# Minibinder replacements against a Bacteroidales N-terminal domain-containing protein

The site on this Bacteroidales N-terminal domain-containing protein posed a problem of mixed chemistry. Its largely helical surface set hydrophobic side chains, which favor burial, beside acidic ones, which need water or a polar partner. A 64-residue minibinder had to accommodate both. All structures and binding changes here were computed from modelled interfaces, and none was measured.

Target sequence: METTAKKQISERQLSVIREKRNRLKEISAPFKALVKDGEINTINQGLTALYASQGHSDLKTLRQWNEAGKRVKKGEHALLLWGKPKGRKRREQPEDGREVDSLDFFPICFVFSVDQVEDRRA

Starting binder: MKKKLSKEQKELFKLMKRILRKLKKDKGNKIFKEQLKGFKKFYKFIDDKEFKKEVKKAIKEILK

Structure prediction before any mutation:
Amino acid sequence: METTAKKQISERQLSVIREKRNRLKEISAPFKALVKDGEINTINQGLTALYASQGHSDLKTLRQWNEAGKRVKKGEHALLLWGKPKGRKRREQPEDGREVDSLDFFPICFVFSVDQVEDRRA
Amino acid sequence: MKKKLSKEQKELFKLMKRILRKLKKDKGNKIFKEQLKGFKKFYKFIDDKEFKKEVKKAIKEILK
Repeated sequence: METTAKKQISERQLSVIREKRNRLKEISAPFKALVKDGEINTINQGLTALYASQGHSDLKTLRQWNEAGKRVKKGEHALLLWGKPKGRKRREQPEDGREVDSLDFFPICFVFSVDQVEDRRA
Repeated sequence: MKKKLSKEQKELFKLMKRILRKLKKDKGNKIFKEQLKGFKKFYKFIDDKEFKKEVKKAIKEILK
């Protein structure tokens, strides 16, 4: 399912993903700097704190919410996190993922908070 | 309750102060502009006016 479908991503969809990635990279930069200094463990830790300050807690993907019997409310927009690299396991060793442009290897992860979902009807 | 910082806002505020101190240390550094640009978008992302005022005070205090 995923492997073949990924190769069919259009140039338009790639442009939209790139735009969202650029915006996420910008808002991530201060957290990235803190990660480099060892002040926080991950960029997502900072992003999660930001979203929590806006009342968005318990972040899950749409698939995870569906598995929990929930669905996204009408009109809600996904929050963005950095996802795990898909496919090959980055060698199990943290090579030099600390390189500044390593974020280019991470996909965007779309999540929703518990406040953005509701019980699935019937 | 909108008049007071929530627990979650206090947690973010601690991170924001760390960011501001980092920005001060990195001023003039190659990565400073990237951090500042991100912090500004971050700041605009804050929708709670009371929280935003507190962050603005911290900006002036730490970056003075």

Replacements refer to the binder. Each mutant was made from, and compared with, the incumbent, the best design up to that point.

## E34I + K37R

This helix 2 pair was predicted to destabilize the complex severely. Binder Glu34 had grazed target Ala29, whereas Ile34 lay against target Leu50 and Gln54, suggesting a different docking arrangement. Arg37 kept its positive charge but lost Lys37's salt bridge to target Glu26, and binder Gln35 left target Ala33.

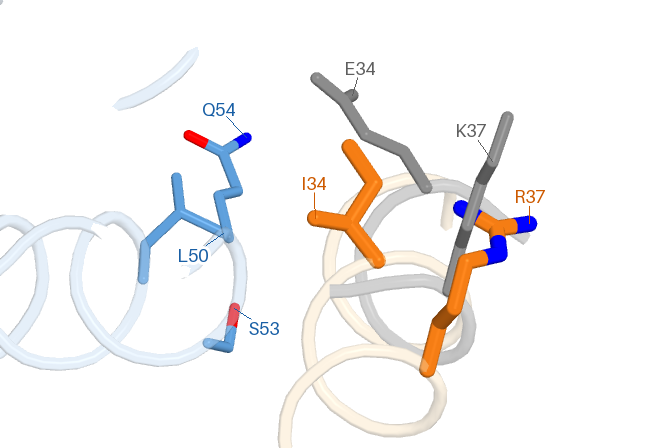
E34I + K37R with target Leu50, Ser53 and Gln54, showing old side chains in gray, new ones in orange and target residues in blue. In every panel, a dashed line is a polar contact in that particular model; the text goes by what most predictions agree on, which may be fewer bonds.

## E34V + I46V

Strong destabilization was predicted for these two valines, and no reliable pose emerged. Binder Glu34 had only skimmed the target and loop residue Ile46 had no consistent contact, so the contacts did not explain the loss.

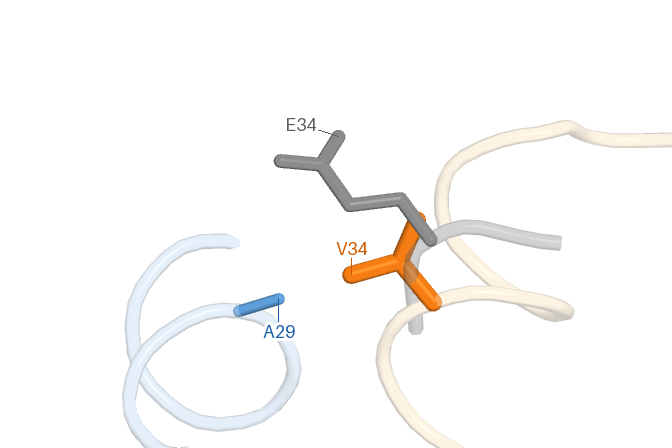
E34V with target Ala29.

## F45Y + D47K

Predicted stability was essentially unchanged, and the incumbent stayed. On helix 2, Tyr45 kept Phe45's contact with target Ile27 and its backbone hydrogen bond to Gln54. It traded packing on target Leu50 for packing on Arg23 and a hydrogen bond to Glu26, perhaps an even exchange. Loop position 47 remained marginal. Elsewhere, binder Met16 reached target Phe31 and binder Gln35 left Ala33.

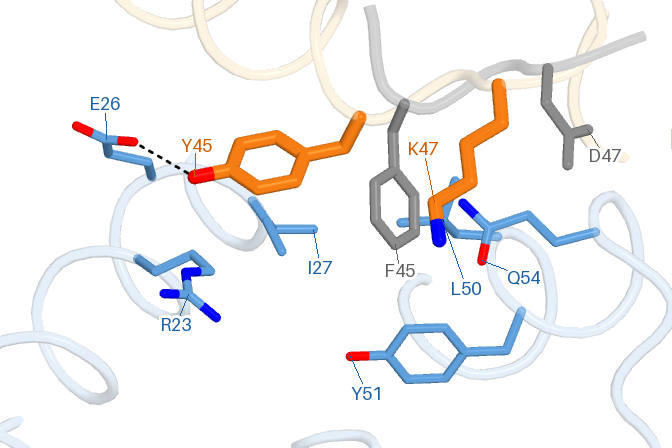
F45Y + D47K with target Arg23, Glu26, Ile27, Leu50 and Gln54.

## R18K + K41M

The pair was predicted to stabilize the complex and became the incumbent. On helix 1, Lys18 preserved Arg18's contact with target Leu34 and salt bridge to Glu39, and also packed against Glu39. On helix 2, Met41 gave up Lys41's salt bridge to target Glu26 but lay across Arg23, Glu26 and Ile27. Broader packing may have outweighed the lost charge pair, although neither replacement was tested alone.

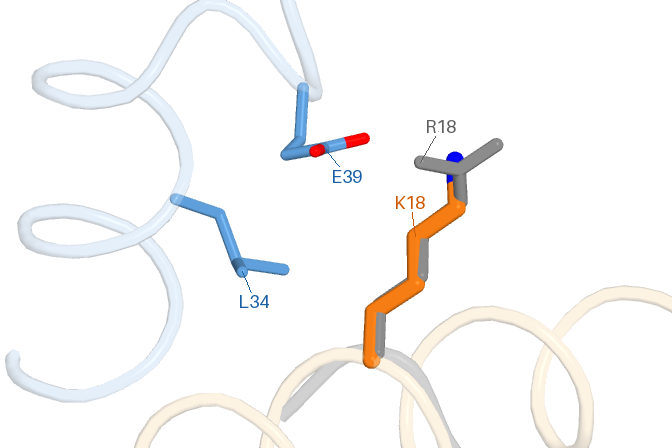
R18K with target Leu34 and Glu39.

## Q9Y + I19W

These helix 1 aromatics were predicted to destabilize the complex greatly, leaving no credible pose. Binder Gln9 had rested on target Ser53, and Ile19 on Pro30, Phe31 and Leu34. Tryptophan may have been too bulky for that hydrophobic patch, but tyrosine could also have contributed.

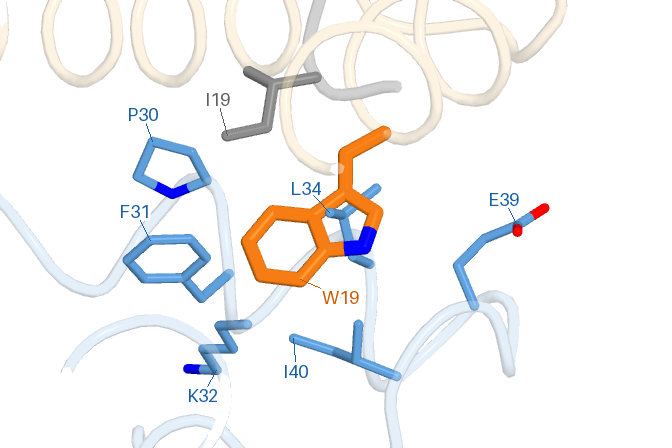
I19W with target Pro30, Phe31 and Leu34.

## E8G + K22A

A large predicted destabilization followed these helix 1 truncations, with no dependable pose. Binder Glu8 had touched target Ala52, while Lys22 had packed on Ala33 and formed a salt bridge with Asp37. Alanine could not supply that charge, and glycine may have loosened the helix.

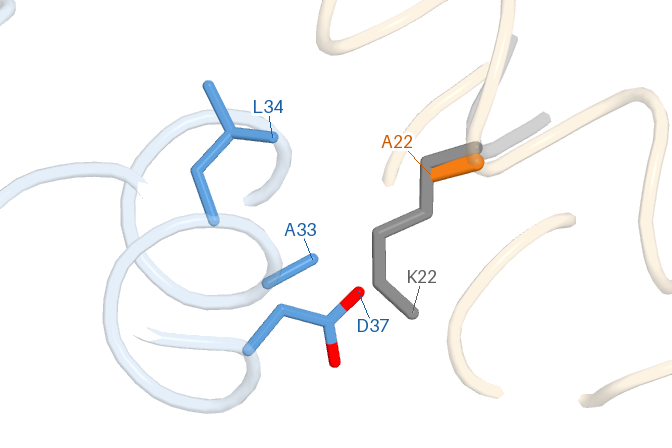
K22A with target Ala33, Leu34 and Asp37.

## Q9E + K14L

The model predicted a much less stable complex and could not place this mutant with confidence. On helix 1, Gln9 had contacted target Ser53 and Lys14 had no regular partner. The pair made the binder more negative, but the contacts offered no clear explanation.

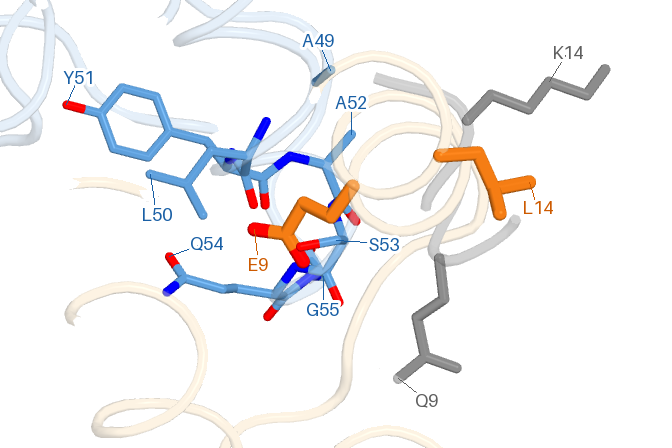
Q9E + K14L with target Ala52, Ser53 and Gln54.

## Q9L + K18F

Together these were predicted to destabilize the complex sharply, and the docking was uncertain. Leucine put a nonpolar group where binder Gln9 had met target Ser53. Phenylalanine could not reproduce Lys18's salt bridge to target Glu39, a plausible part of the cost.

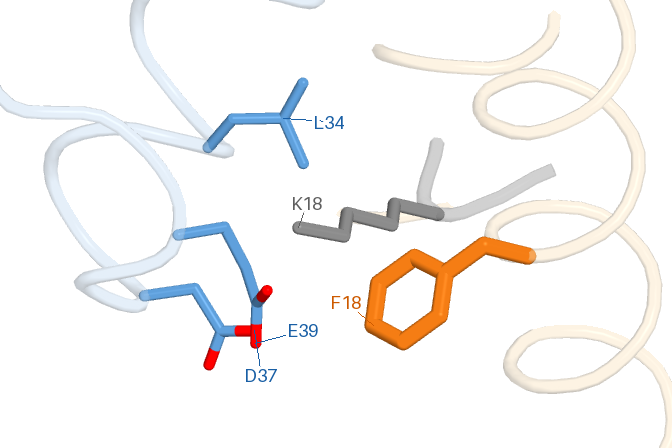
K18F with target Leu34, Asp37 and Glu39.

## E8L + K18M + F42Y

This mutant also came out as strongly destabilizing in the prediction, without a convincing pose. It replaced the glutamate beside target Ala52 and removed the charge facing Glu39. It also added a hydroxyl to helix 2's Phe42, which had packed on target Ile27, Pro30, Phe31 and Leu50. Burying a polar group there may have been costly, though the three effects were inseparable.

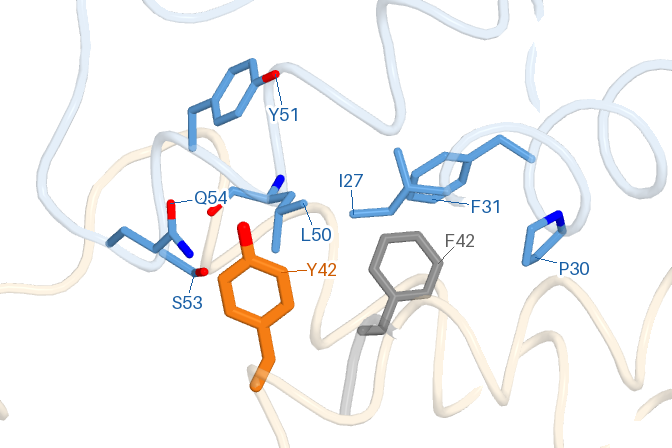
F42Y with target Ile27, Pro30, Phe31 and Leu50.

## Q9E + F45M

Predicted to stabilize the complex, this mutant took over as incumbent. Binder Glu9 met target Ser53 as glutamine had. In the previous incumbent, Phe45 only brushed target Ile27 and Gln54, whereas Met45 packed on Ile27 and Leu50 and made a backbone hydrogen bond to Gln54. Flexible methionine may have fitted better, even though binder Phe42 lost Ile27. The result also cast suspicion on K14L in the earlier Q9E pair.

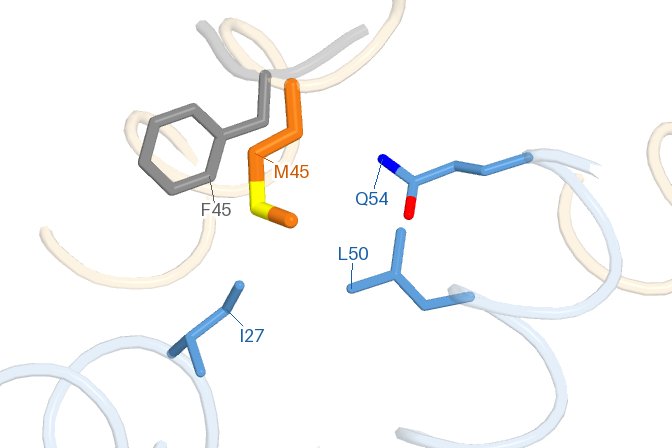
F45M with target Ile27, Leu50 and Gln54.

## L12S + L15M

A steep fall in stability was predicted, and no pose was trustworthy. On helix 1, Leu12 had covered target Ala49, Leu50 and Ser53, while Leu15 lightly touched Leu34, Ile40, Gly46 and Ala49. Small, polar serine probably could not replace leucine's hydrophobic packing, and methionine's share was unresolved.

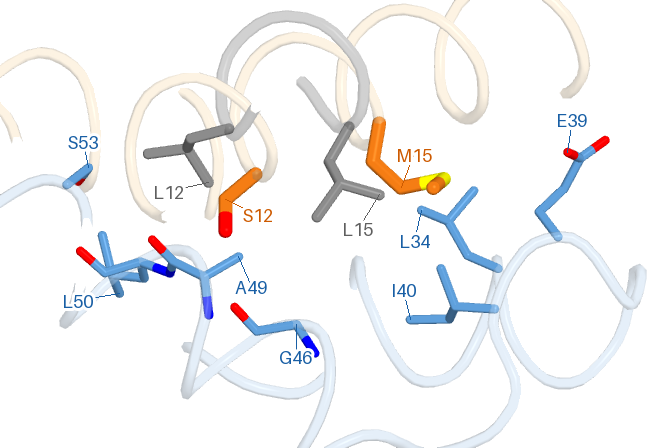
L12S + L15M with target Leu34, Ile40, Ala49, Leu50 and Ser53.

## K22Q + G38S

These replacements were predicted to be heavily destabilizing and gave no settled pose. Neutral glutamine could not retain binder Lys22's salt bridge to target Asp37. On helix 2, Gly38 had sat near target Glu26, Ile27 and Pro30, where even serine might have been crowded.

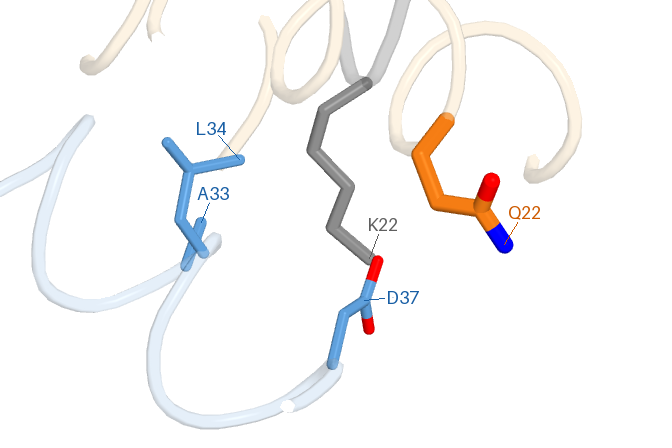
K22Q with target Ala33, Leu34 and Asp37.

## L12F + F13L + F42I

The trio was predicted to stabilize the complex and was carried forward. Binder Phe12 kept leucine's contacts with target Ala49, Leu50 and Ser53 and added Phe31. Ile42 held target Phe31 and Leu50 and regained Ile27, while binder position 13 stayed off the interface. Binder Leu15 now packed on target Phe31 and Leu34. The gain plausibly reflected a better collective fit of hydrophobic side chains.

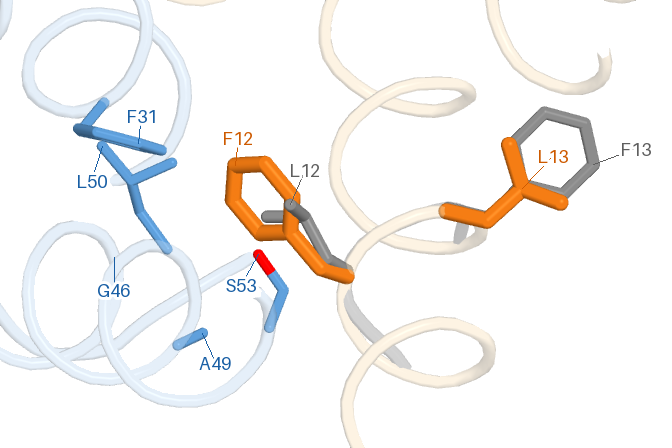
L12F + F13L with target Phe31, Ala49, Leu50 and Ser53.

## F12M + L15S

Here the prediction was a major destabilization, with the binder's placement unresolved. Binder Phe12 and Leu15 had both pressed on target Phe31, and Leu15 also on Leu34. Losing the ring and shortening its neighbor to serine probably left that patch poorly covered.

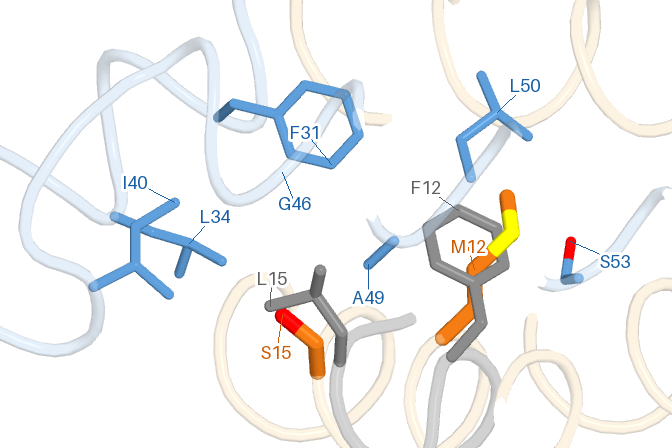
F12M + L15S with target Phe31, Leu34, Ala49 and Leu50.

## F12N + I42Q

The two amides were predicted to destabilize the complex drastically. Binder Phe12 and Ile42 had both packed on target Phe31 and Leu50, but neither successor held a lasting contact. The pose shifted, binder Leu15 left target Phe31 and Leu34, and binder Lys18 stopped packing on Glu39. Polar groups apparently suited this hydrophobic center poorly.

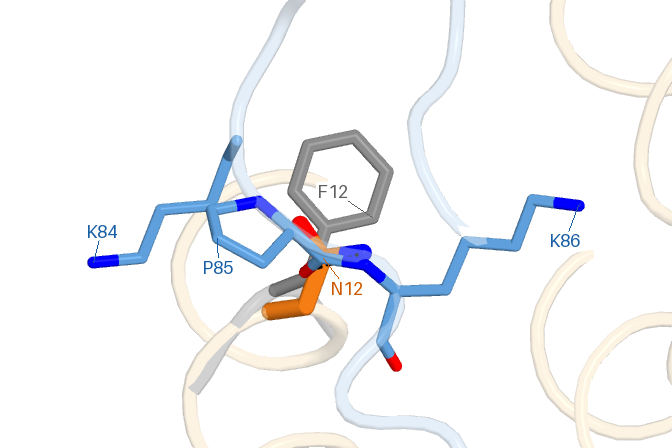
F12N with target Lys84, Pro85 and Lys86, the old binder overlaid on the new pose.

## F12L + E34Y + M41G

This combination left predicted stability about level, so the incumbent remained. Binder Leu12 kept target Leu50 and Ser53 but lost Phe31 and Ala49, and binder Leu15 lost Leu34. Tyr34 stayed peripheral, like Glu34. Gly41 only skimmed target Glu26 and Ile27, where methionine had packed. The contacts did not explain why these losses were tolerated.

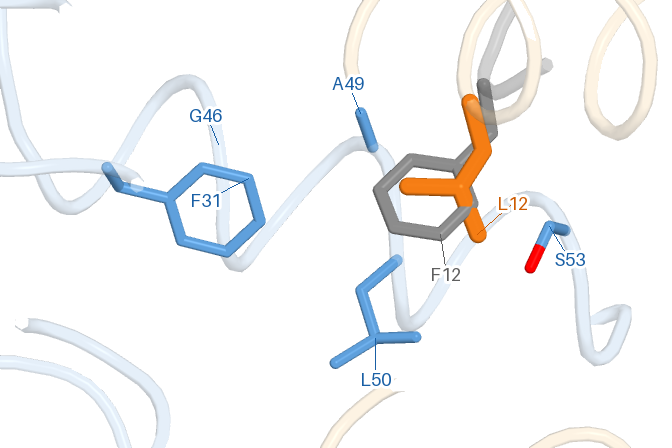
F12L with target Phe31, Ala49, Leu50 and Ser53.

## E8Q + E9Q

No appreciable change in stability was predicted, and the incumbent was kept. The binder's glutamines met target Ala52 and Ser53 just as the glutamates had. Negative charge thus seemed unnecessary here, which also pointed to F45M as the likelier source of the gain from Q9E + F45M.

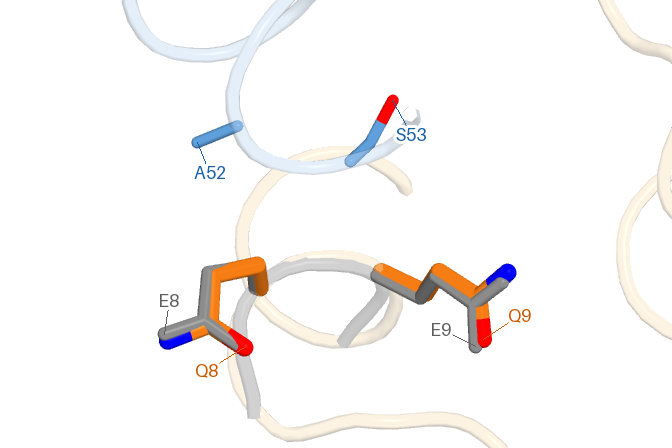
E8Q + E9Q with target Ala52 and Ser53.

## F39N + M41F

Pronounced destabilization was predicted for this helix 2 pair, which lacked a reliable pose. Binder Phe39 had only grazed target Pro30, so it may have mattered more to the binder's own fold. Alternatively, a rigid ring may have fitted badly where Met41 lay across target Arg23, Glu26 and Ile27.

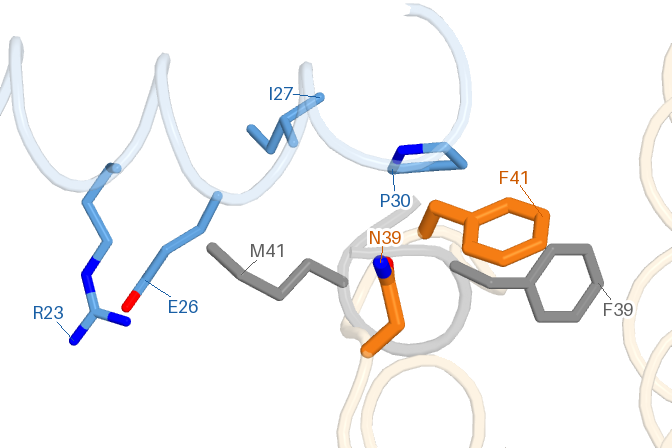
F39N + M41F with target Arg23, Glu26, Ile27 and Pro30.

## E8N + E9L

The complex was predicted to be far less stable, and no clear pose formed. The binder's glutamates had rested on target Ala52 and Ser53. Since glutamines had served there, lost charge was an unlikely cause. Asparagine's shorter reach and weaker helix preference, or leucine's nonpolar tip, were more plausible.

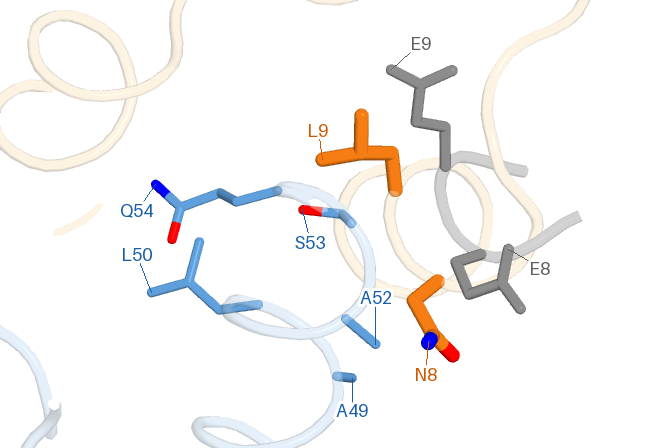
E8N + E9L with target Ala52 and Ser53.

## The resulting design and the site's preferences

The best design carried Q9E + L12F + F13L + R18K + K41M + F42I + F45M. It was predicted to form a far more stable complex than the starting binder, with a confidently modelled interface.

Final binder: MKKKLSKEEKEFLKLMKKILRKLKKDKGNKIFKEQLKGFKMIYKMIDDKEFKKEVKKAIKEILK

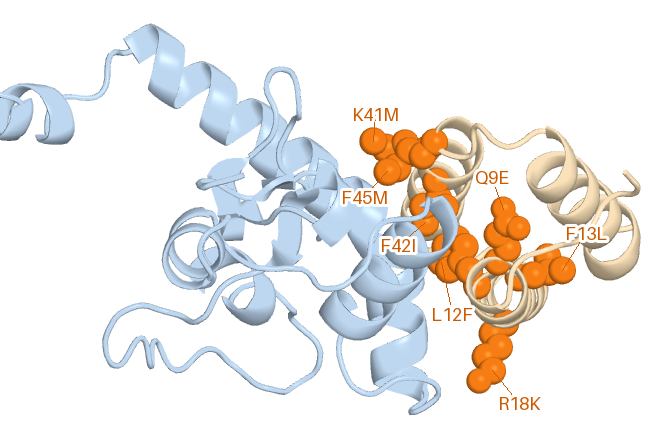
The whole final complex, with the target pale blue, the binder pale orange and side chains that differ from the start as orange spheres.

The predictions favored a hydrophobic center, with binder Phe12, Leu15, Ile19, Ile42 and Met45 covering target Ile27, Pro30, Phe31, Leu34 and Leu50. Leucine also served at binder position 12, phenylalanine at 42, and phenylalanine or tyrosine at 45. Met41 extended the packing, although one mutant tolerated glycine there.

Around that center, the favored designs paired binder Lys18, Lys22 and Lys37 with target Glu39, Asp37 and Glu26, respectively. Binder positions 8 and 9 suited glutamate or glutamine.

Because replacements always came in groups, the cautions belonged to combinations rather than single residues. The predictions disfavored mutants that put polar side chains at binder positions 12, 15 or 42, removed the positive charge at 18 or 22, introduced large rings at 19 or 41, or placed other side chains at 8 and 9.